Client: A histidine on a loop, directly followed by a proline, marks this site on bacterial 7,8-dihydroneopterin aldolase, an enzyme of folate synthesis.

The target is: MGQDKIILAGLEFYGFHGNHPAEQQLGQPFIVDLELYLDLEPAGRTDALEATVNYGQVYRLVQEIVTGRPYKLLEALAAAISDGILAGFPVDEVLVRVKKPRAPLPGSFDYAAVEIRRRRKE

The starting 64-residue minibinder is: GPKPPGSIEEVFEILEKLIKEKLEDPIELPIYMKKNYPDFKEETKEIFKKYDDDFDEEIFDKYF

A model of the two together, with the target as the first chain:
């Protein structure tokens, strides 16, 4: 198994995901981290754009999902991002972490988050 | 898709609606406001006083 990956970290978008009405009507920031797993040797050898993944296009897909329809669960939002990436790009596996730095929980913490890892099937 | 509020005044209008329509738990809403609008405790409290007929200042101060 290859360990090569492309990393997009700290992608911040404003969204309306959550189970609480205030989250759904007022929103909050969400931060997305991604690891895209694919063999990077061909791109490194050839310097050819078609041998890698256009992470600008990945960014726009994630932006569209996070700023689009709201989800009640971070698990569902993360799954939608994972499914979109696997369907739209030639990656073998994706890690998706969705963070809520302002999650409406009492107490002090940096963020609440869900992290999933999904492989392309077949 | 939906857009973030464009001003604190818009936030307060939405907060008023949530309170008047009893759409959110009186504990969870102060927590949300503290996390997202920490500088507006007194303004938030005054909106609760005006529009929440069950307002409990001790509970509000505990969670904001």

Consultant: All the structures and binding effects here are computed, and would take experiments to confirm.

Client: If the binder carries Pro5 to Val, does binding get stronger?

Consultant: No, it is predicted to weaken. Either loop residue only grazes the target around Tyr14 and Leu26, so proline's rigidity may be what matters.

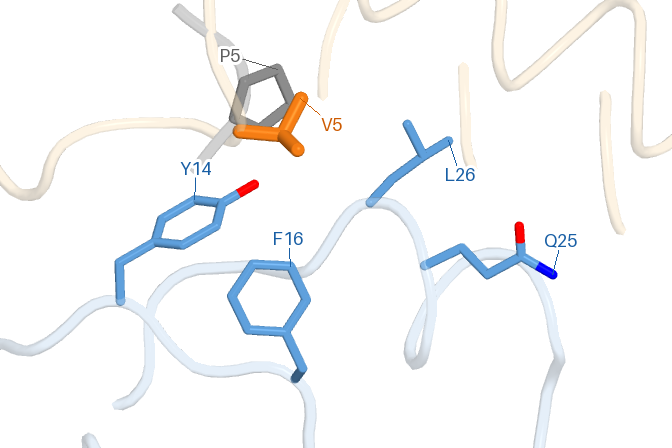
Pro5 to Val, old side chain gray and new orange, with target Tyr14, Phe16, Gln25 and Leu26 in blue. In every panel, a dashed line is a polar contact in that particular model; the text counts only contacts that most of the models share.

Client: What is the expected affinity change for Tyr32 to Leu?

Consultant: A decrease. On helix 2, tyrosine lies against target Ala22 and Leu26 and hydrogen-bonds to Gly27's backbone. Leucine reaches target Glu23 and Pro104, but gives up Leu26 and that bond.

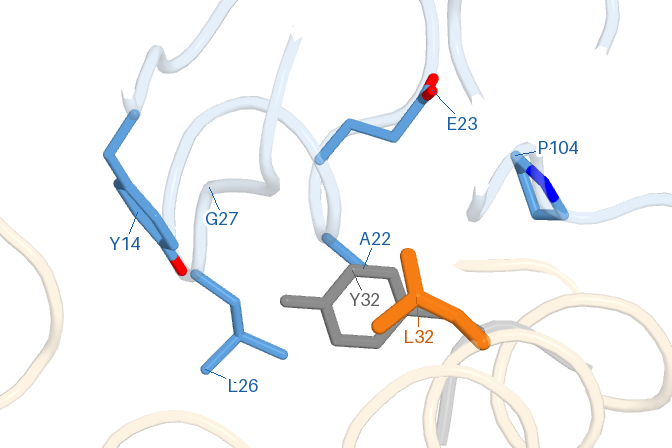
Tyr32 to Leu, with target Ala22, Leu26, Gly27 and Pro104.

Client: What's the likely effect of Leu18 to Lys?

Consultant: Likely a large loss. This helix 1 leucine covers target Pro21, Ala22 and Gln25, a mostly nonpolar patch that may reject a charge. The variant has no reliable modelled placement, so that is only an inference.

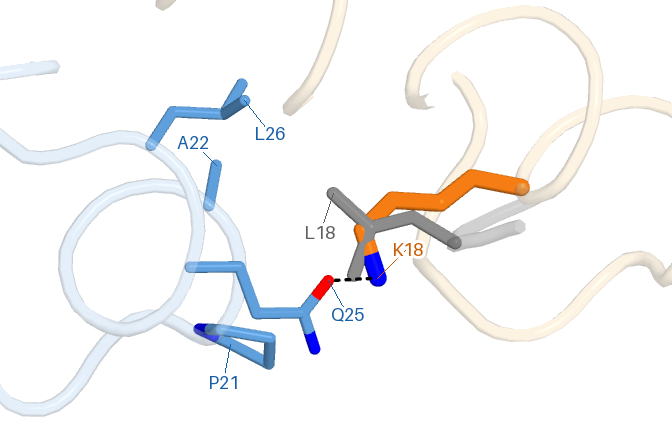
Leu18 to Lys, with target Pro21, Ala22 and Gln25.

Client: Would Glu28 to Ile with Pro30 to Tyr strengthen binding?

Consultant: Yes, the predicted gain is large, and this becomes the best design so far, on which the next round builds. On helix 2, Ile28 keeps target His20 and adds Pro104, whose ring plausibly suits a nonpolar partner. Position 30 makes no lasting contact before or after, but the credit cannot be divided.

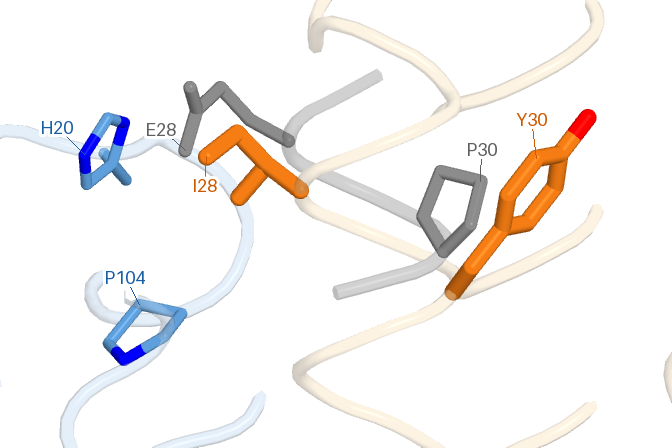
Glu28 to Ile and Pro30 to Tyr, with target His20 and Pro104.

Client: What affinity change is expected for Ile28 to Val with Lys35 to Pro?

Consultant: A decrease. The shorter valine loses target Pro104. Lys35 hydrogen-bonds to the target backbone at Ala103 and Leu105, whereas proline only rests against Arg102 and may distort the binder's helix 2.

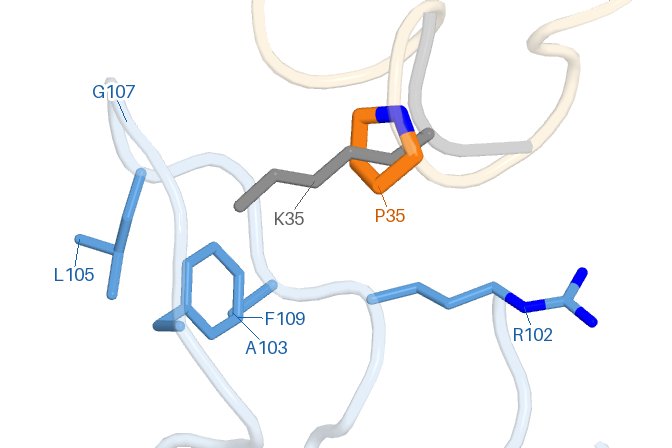
Lys35 to Pro, with target Arg102, Ala103 and Leu105.

Client: What's the likely effect of Pro26 to Met with Ile28 to Glu?

Consultant: Likely a large loss, with no trustworthy bound arrangement. Binder Pro26 has no stable target contact to lose. Removing Ile28 from target His20 and Pro104 may hurt, but so may altering the start of helix 2.

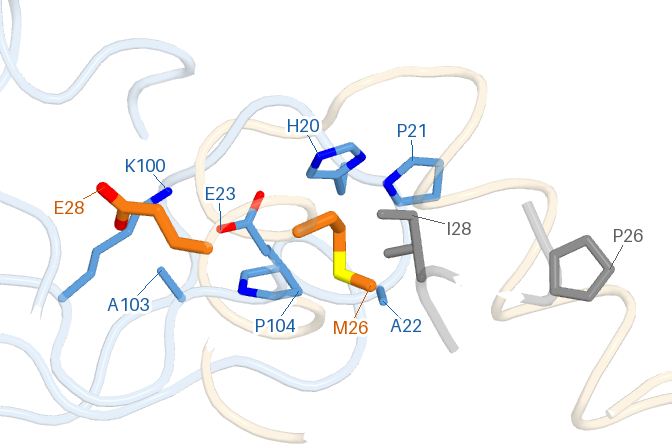
Pro26 to Met and Ile28 to Glu, laid onto the earlier design's pose, with target His20 and Pro104.

Client: Would Leu23 to Tyr with Lys35 to Asp bind more strongly?

Consultant: No, it is predicted to bind far more weakly. Loop position 23 only brushes the target either way. Aspartate loses lysine's bonds to target Ala103 and Leu105, presumably because backbone carbonyls need a donor.

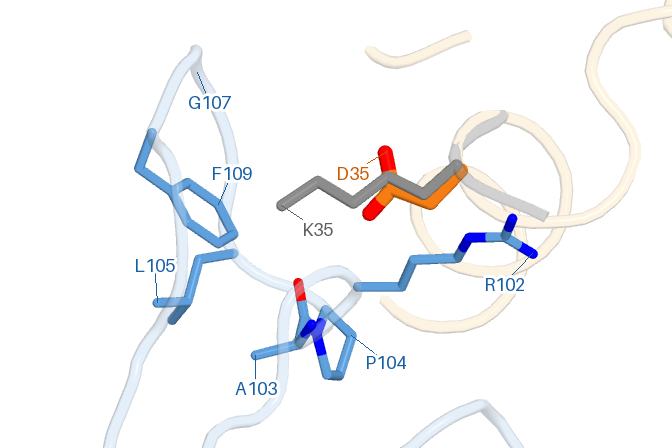
Lys35 to Asp, with target Arg102, Ala103 and Leu105.

Client: What is the expected affinity change for Lys3 to Arg with Ile31 to Trp?

Consultant: A decrease. Loop position 3 still hardly reaches target Phe16. On helix 2, tryptophan keeps target Pro104, Leu105 and Pro106 and adds Gly107, while binder Glu24 loses target His20. The contacts offer no clear explanation.

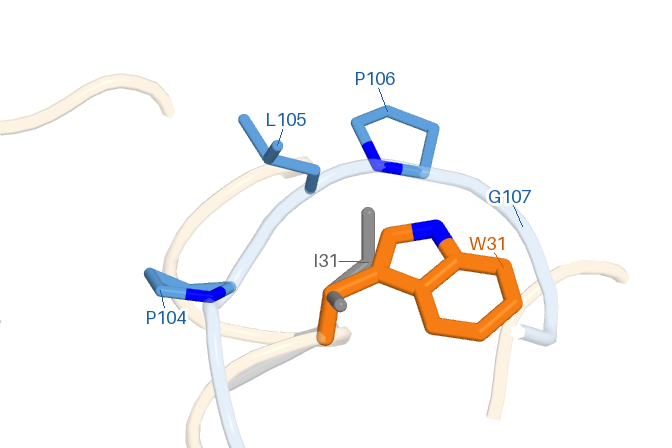
Ile31 to Trp, with target Pro104, Leu105, Pro106 and Gly107.

Client: What is Ile14 to Leu likely to do?

Consultant: Likely weaken binding. This helix 1 position keeps target Leu26 but loses Gln25. Although binder Leu18 gains target Leu26, isoleucine's branching seems to fit better.

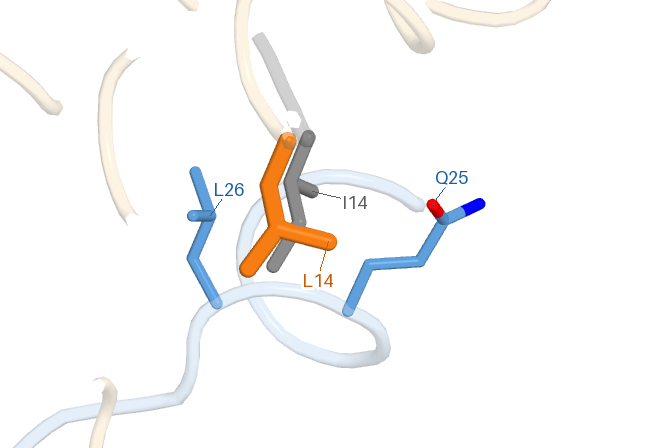
Ile14 to Leu, with target Gln25 and Leu26.

Client: If the binder carries Pro4 to Tyr, does binding get stronger?

Consultant: Yes, a gain is predicted, and the substitution is kept. Proline in this loop meets only target Tyr14, while tyrosine also reaches Phe16, suggesting that this aromatic patch welcomes another aromatic ring. Binder Pro2 shifts from target Phe16 to Glu12, Phe13 and Tyr14.

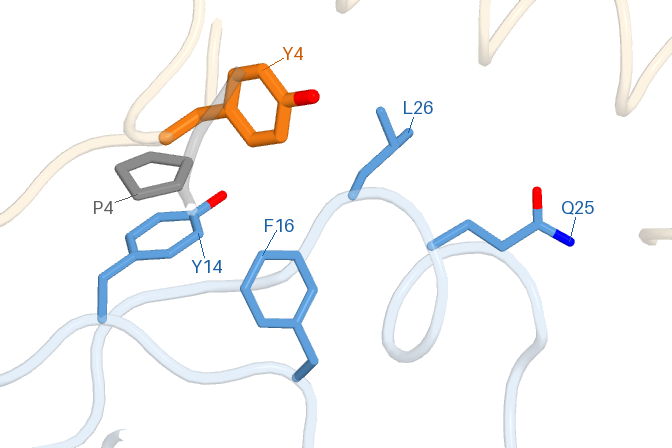
Pro4 to Tyr, with target Tyr14 and Phe16.

Client: What affinity change is expected for Gly1 to Ala with Glu24 to Arg?

Consultant: A large decrease. Position 1 skims target Glu12 either way. In the loop between the helices, Arg24 lies against target His20 and Pro21 but loses glutamate's hydrogen bond to Ala22, whose backbone amide probably needs an acceptor.

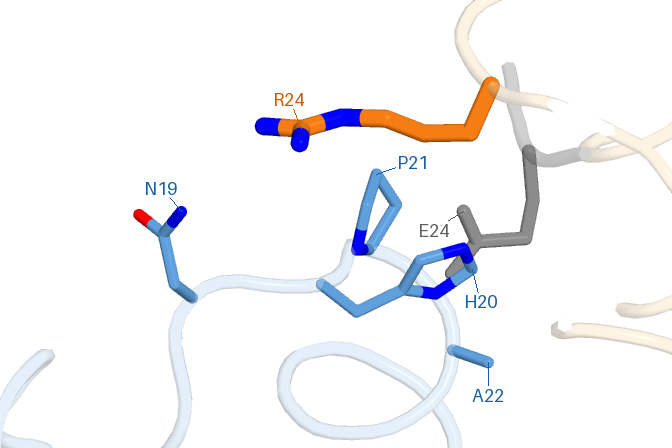
Glu24 to Arg, with target His20, Pro21 and Ala22.

Client: What's the likely effect of Pro2 to His with Leu23 to Phe?

Consultant: Likely a loss. His2 hydrogen-bonds to target Glu12 and Arg102 but leaves Phe13 and Tyr14. Binder Tyr4 trades its packing against target Tyr14 for a backbone bond, and Phe23 stays peripheral. The polar gains may not repay the lost packing.

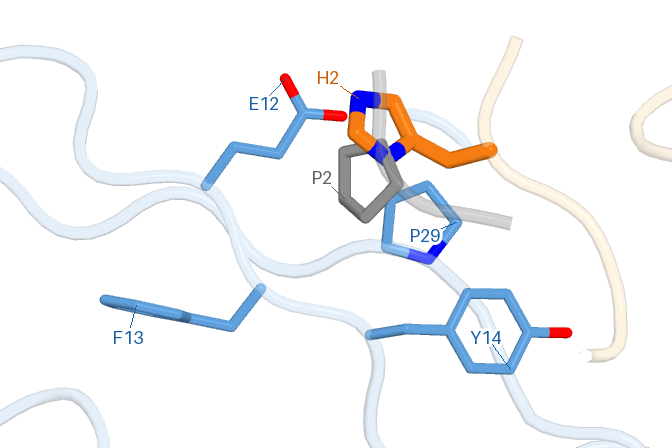
Pro2 to His, with target Glu12, Phe13, Tyr14 and Pro29.

Client: Would Tyr4 to Ser strengthen binding?

Consultant: No, modelled binding weakens. Serine keeps target Tyr14 but falls short of Phe16, which supports the case for a large ring.

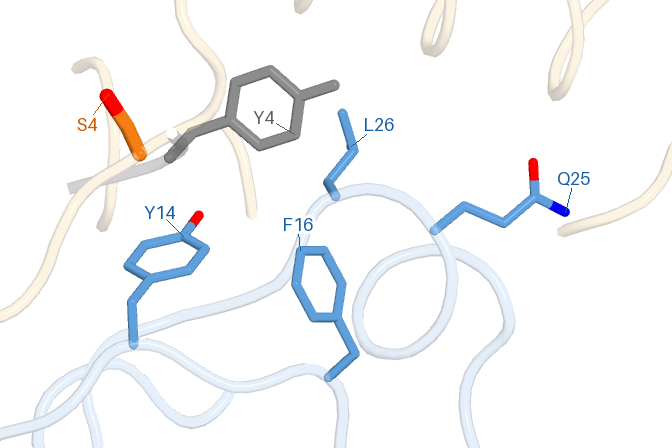
Tyr4 to Ser, with target Tyr14 and Phe16.

Client: What is the expected affinity change for Tyr32 to Leu with Asn36 to Asp?

Consultant: A large decrease. Leu32 again loses target Leu26 and Gly27. Further along helix 2, Asp36 replaces asparagine's hydrogen bond and packing at target Arg102 with a salt bridge, which does not rescue the pair.

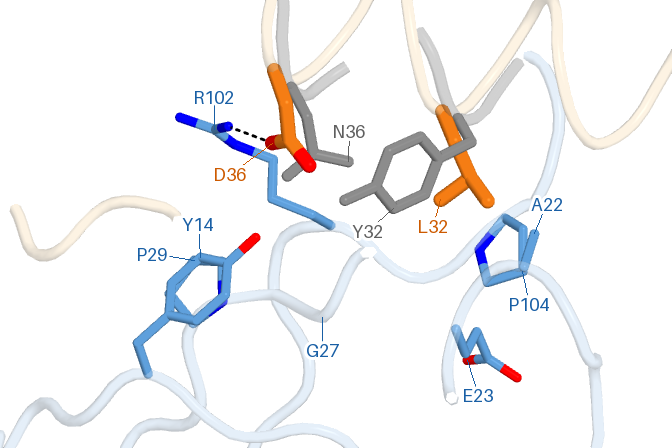
Tyr32 to Leu and Asn36 to Asp, with target Ala22, Gly27 and Arg102.

Client: What's the likely effect of Lys17 to Arg with Met33 to Phe?

Consultant: Likely a gain, and both are carried forward. Position 17 on helix 1 only grazes target Gln25 either way. On helix 2, Phe33 settles against target Leu26, where methionine has no consistent contact. That nonpolar packing is a plausible cause, though neither substitution appears alone.

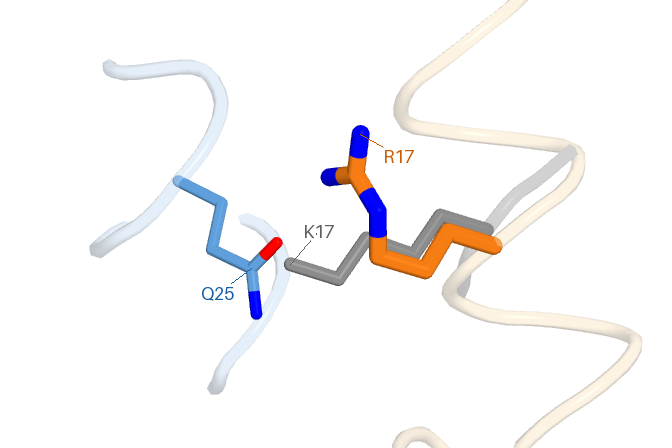
Lys17 to Arg, with target Gln25.

Client: Would Ile31 to Trp with Tyr32 to Ala bind more strongly?

Consultant: No, binding is predicted to weaken. Tryptophan again adds target Gly107, but alanine is too small to replace tyrosine at target Ala22, Leu26 and Gly27.

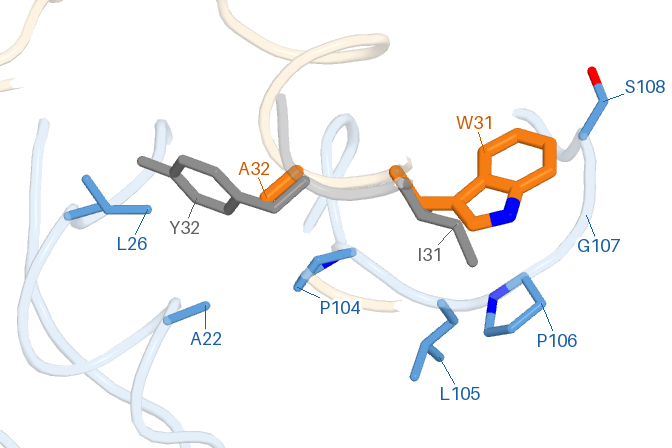
Ile31 to Trp and Tyr32 to Ala, with target Ala22, Leu26, Pro104 and Gly107.

Client: What affinity change is expected for Val11 to Leu with Glu24 to Pro?

Consultant: A large decrease. Position 11 on helix 1 touches target Leu26 with either side chain. Pro24 keeps target Pro21 but, like arginine, loses the Ala22 bond, again suggesting that this bond matters.

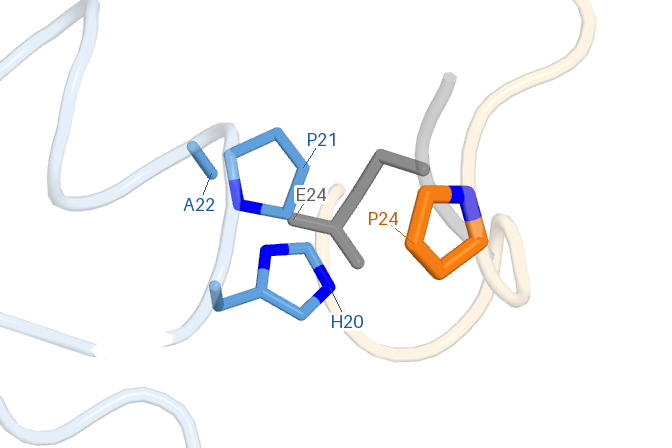
Glu24 to Pro, with target His20, Pro21 and Ala22.

Client: What's the likely effect of Tyr4 to Ser on the best design so far, now carrying Arg17 and Phe33?

Consultant: Likely a large loss. Here tyrosine spans target Tyr14, Phe16 and Leu26, and serine retains only Tyr14. Binder Pro2 also slips from target Glu12, Phe13 and Tyr14 back to Phe16.

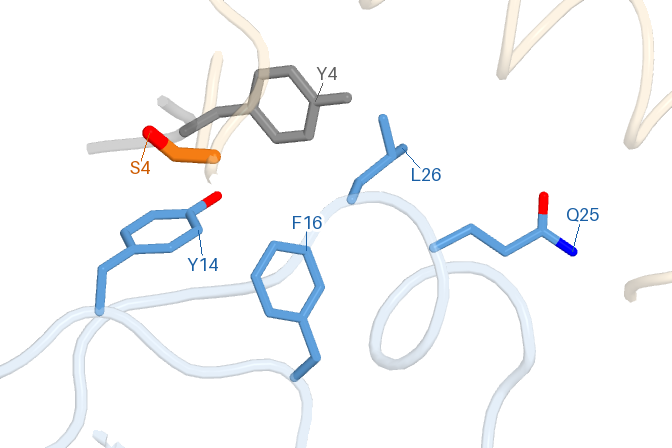
Tyr4 to Ser, with target Tyr14, Phe16 and Leu26.

Client: Which design comes out best overall?

Consultant: The one combining Pro4 to Tyr, Lys17 to Arg, Glu28 to Ile, Pro30 to Tyr and Met33 to Phe. It is predicted to bind far better than the start, with a confidently modelled interface.

Its sequence is: GPKYPGSIEEVFEILERLIKEKLEDPIILYIYFKKNYPDFKEETKEIFKKYDDDFDEEIFDKYF

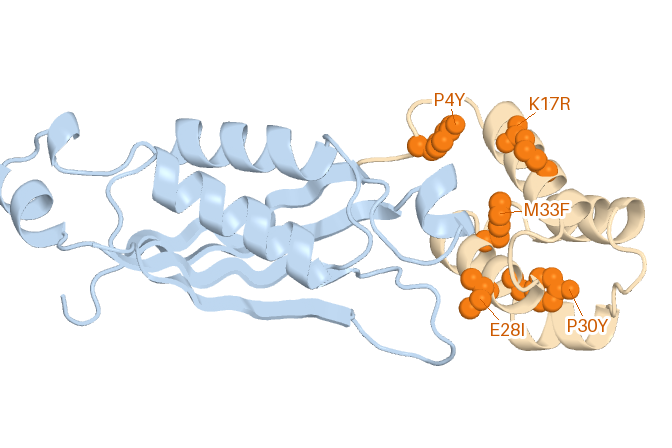
The final complex, target pale blue and binder pale orange, with side chains that differ from the start as orange spheres.

Client: So what does this target want from a binder?

Consultant: The predictions favor well-fitted nonpolar packing: an aromatic ring at binder position 4 across target Tyr14 and Phe16, and isoleucines at binder positions 28 and 31 against target His20 and the Pro104 to Pro106 loop. Binder Val11, Ile14, Tyr32 and Phe33 gather around target Leu26.

They also favor side chains that hydrogen-bond to the target's backbone: an acceptor, Glu24, for target Ala22, the hydroxyl of Tyr32 for target Gly27, and a long donor, Lys35, for target Ala103 and Leu105.

In the binder, they disfavor shrinking Tyr4 or Tyr32, putting lysine at 18, and even modest swaps at Pro5 or Ile14. From paired substitutions only, they also argue against replacing Glu24 or Lys35, an acid at 28 and tryptophan at 31.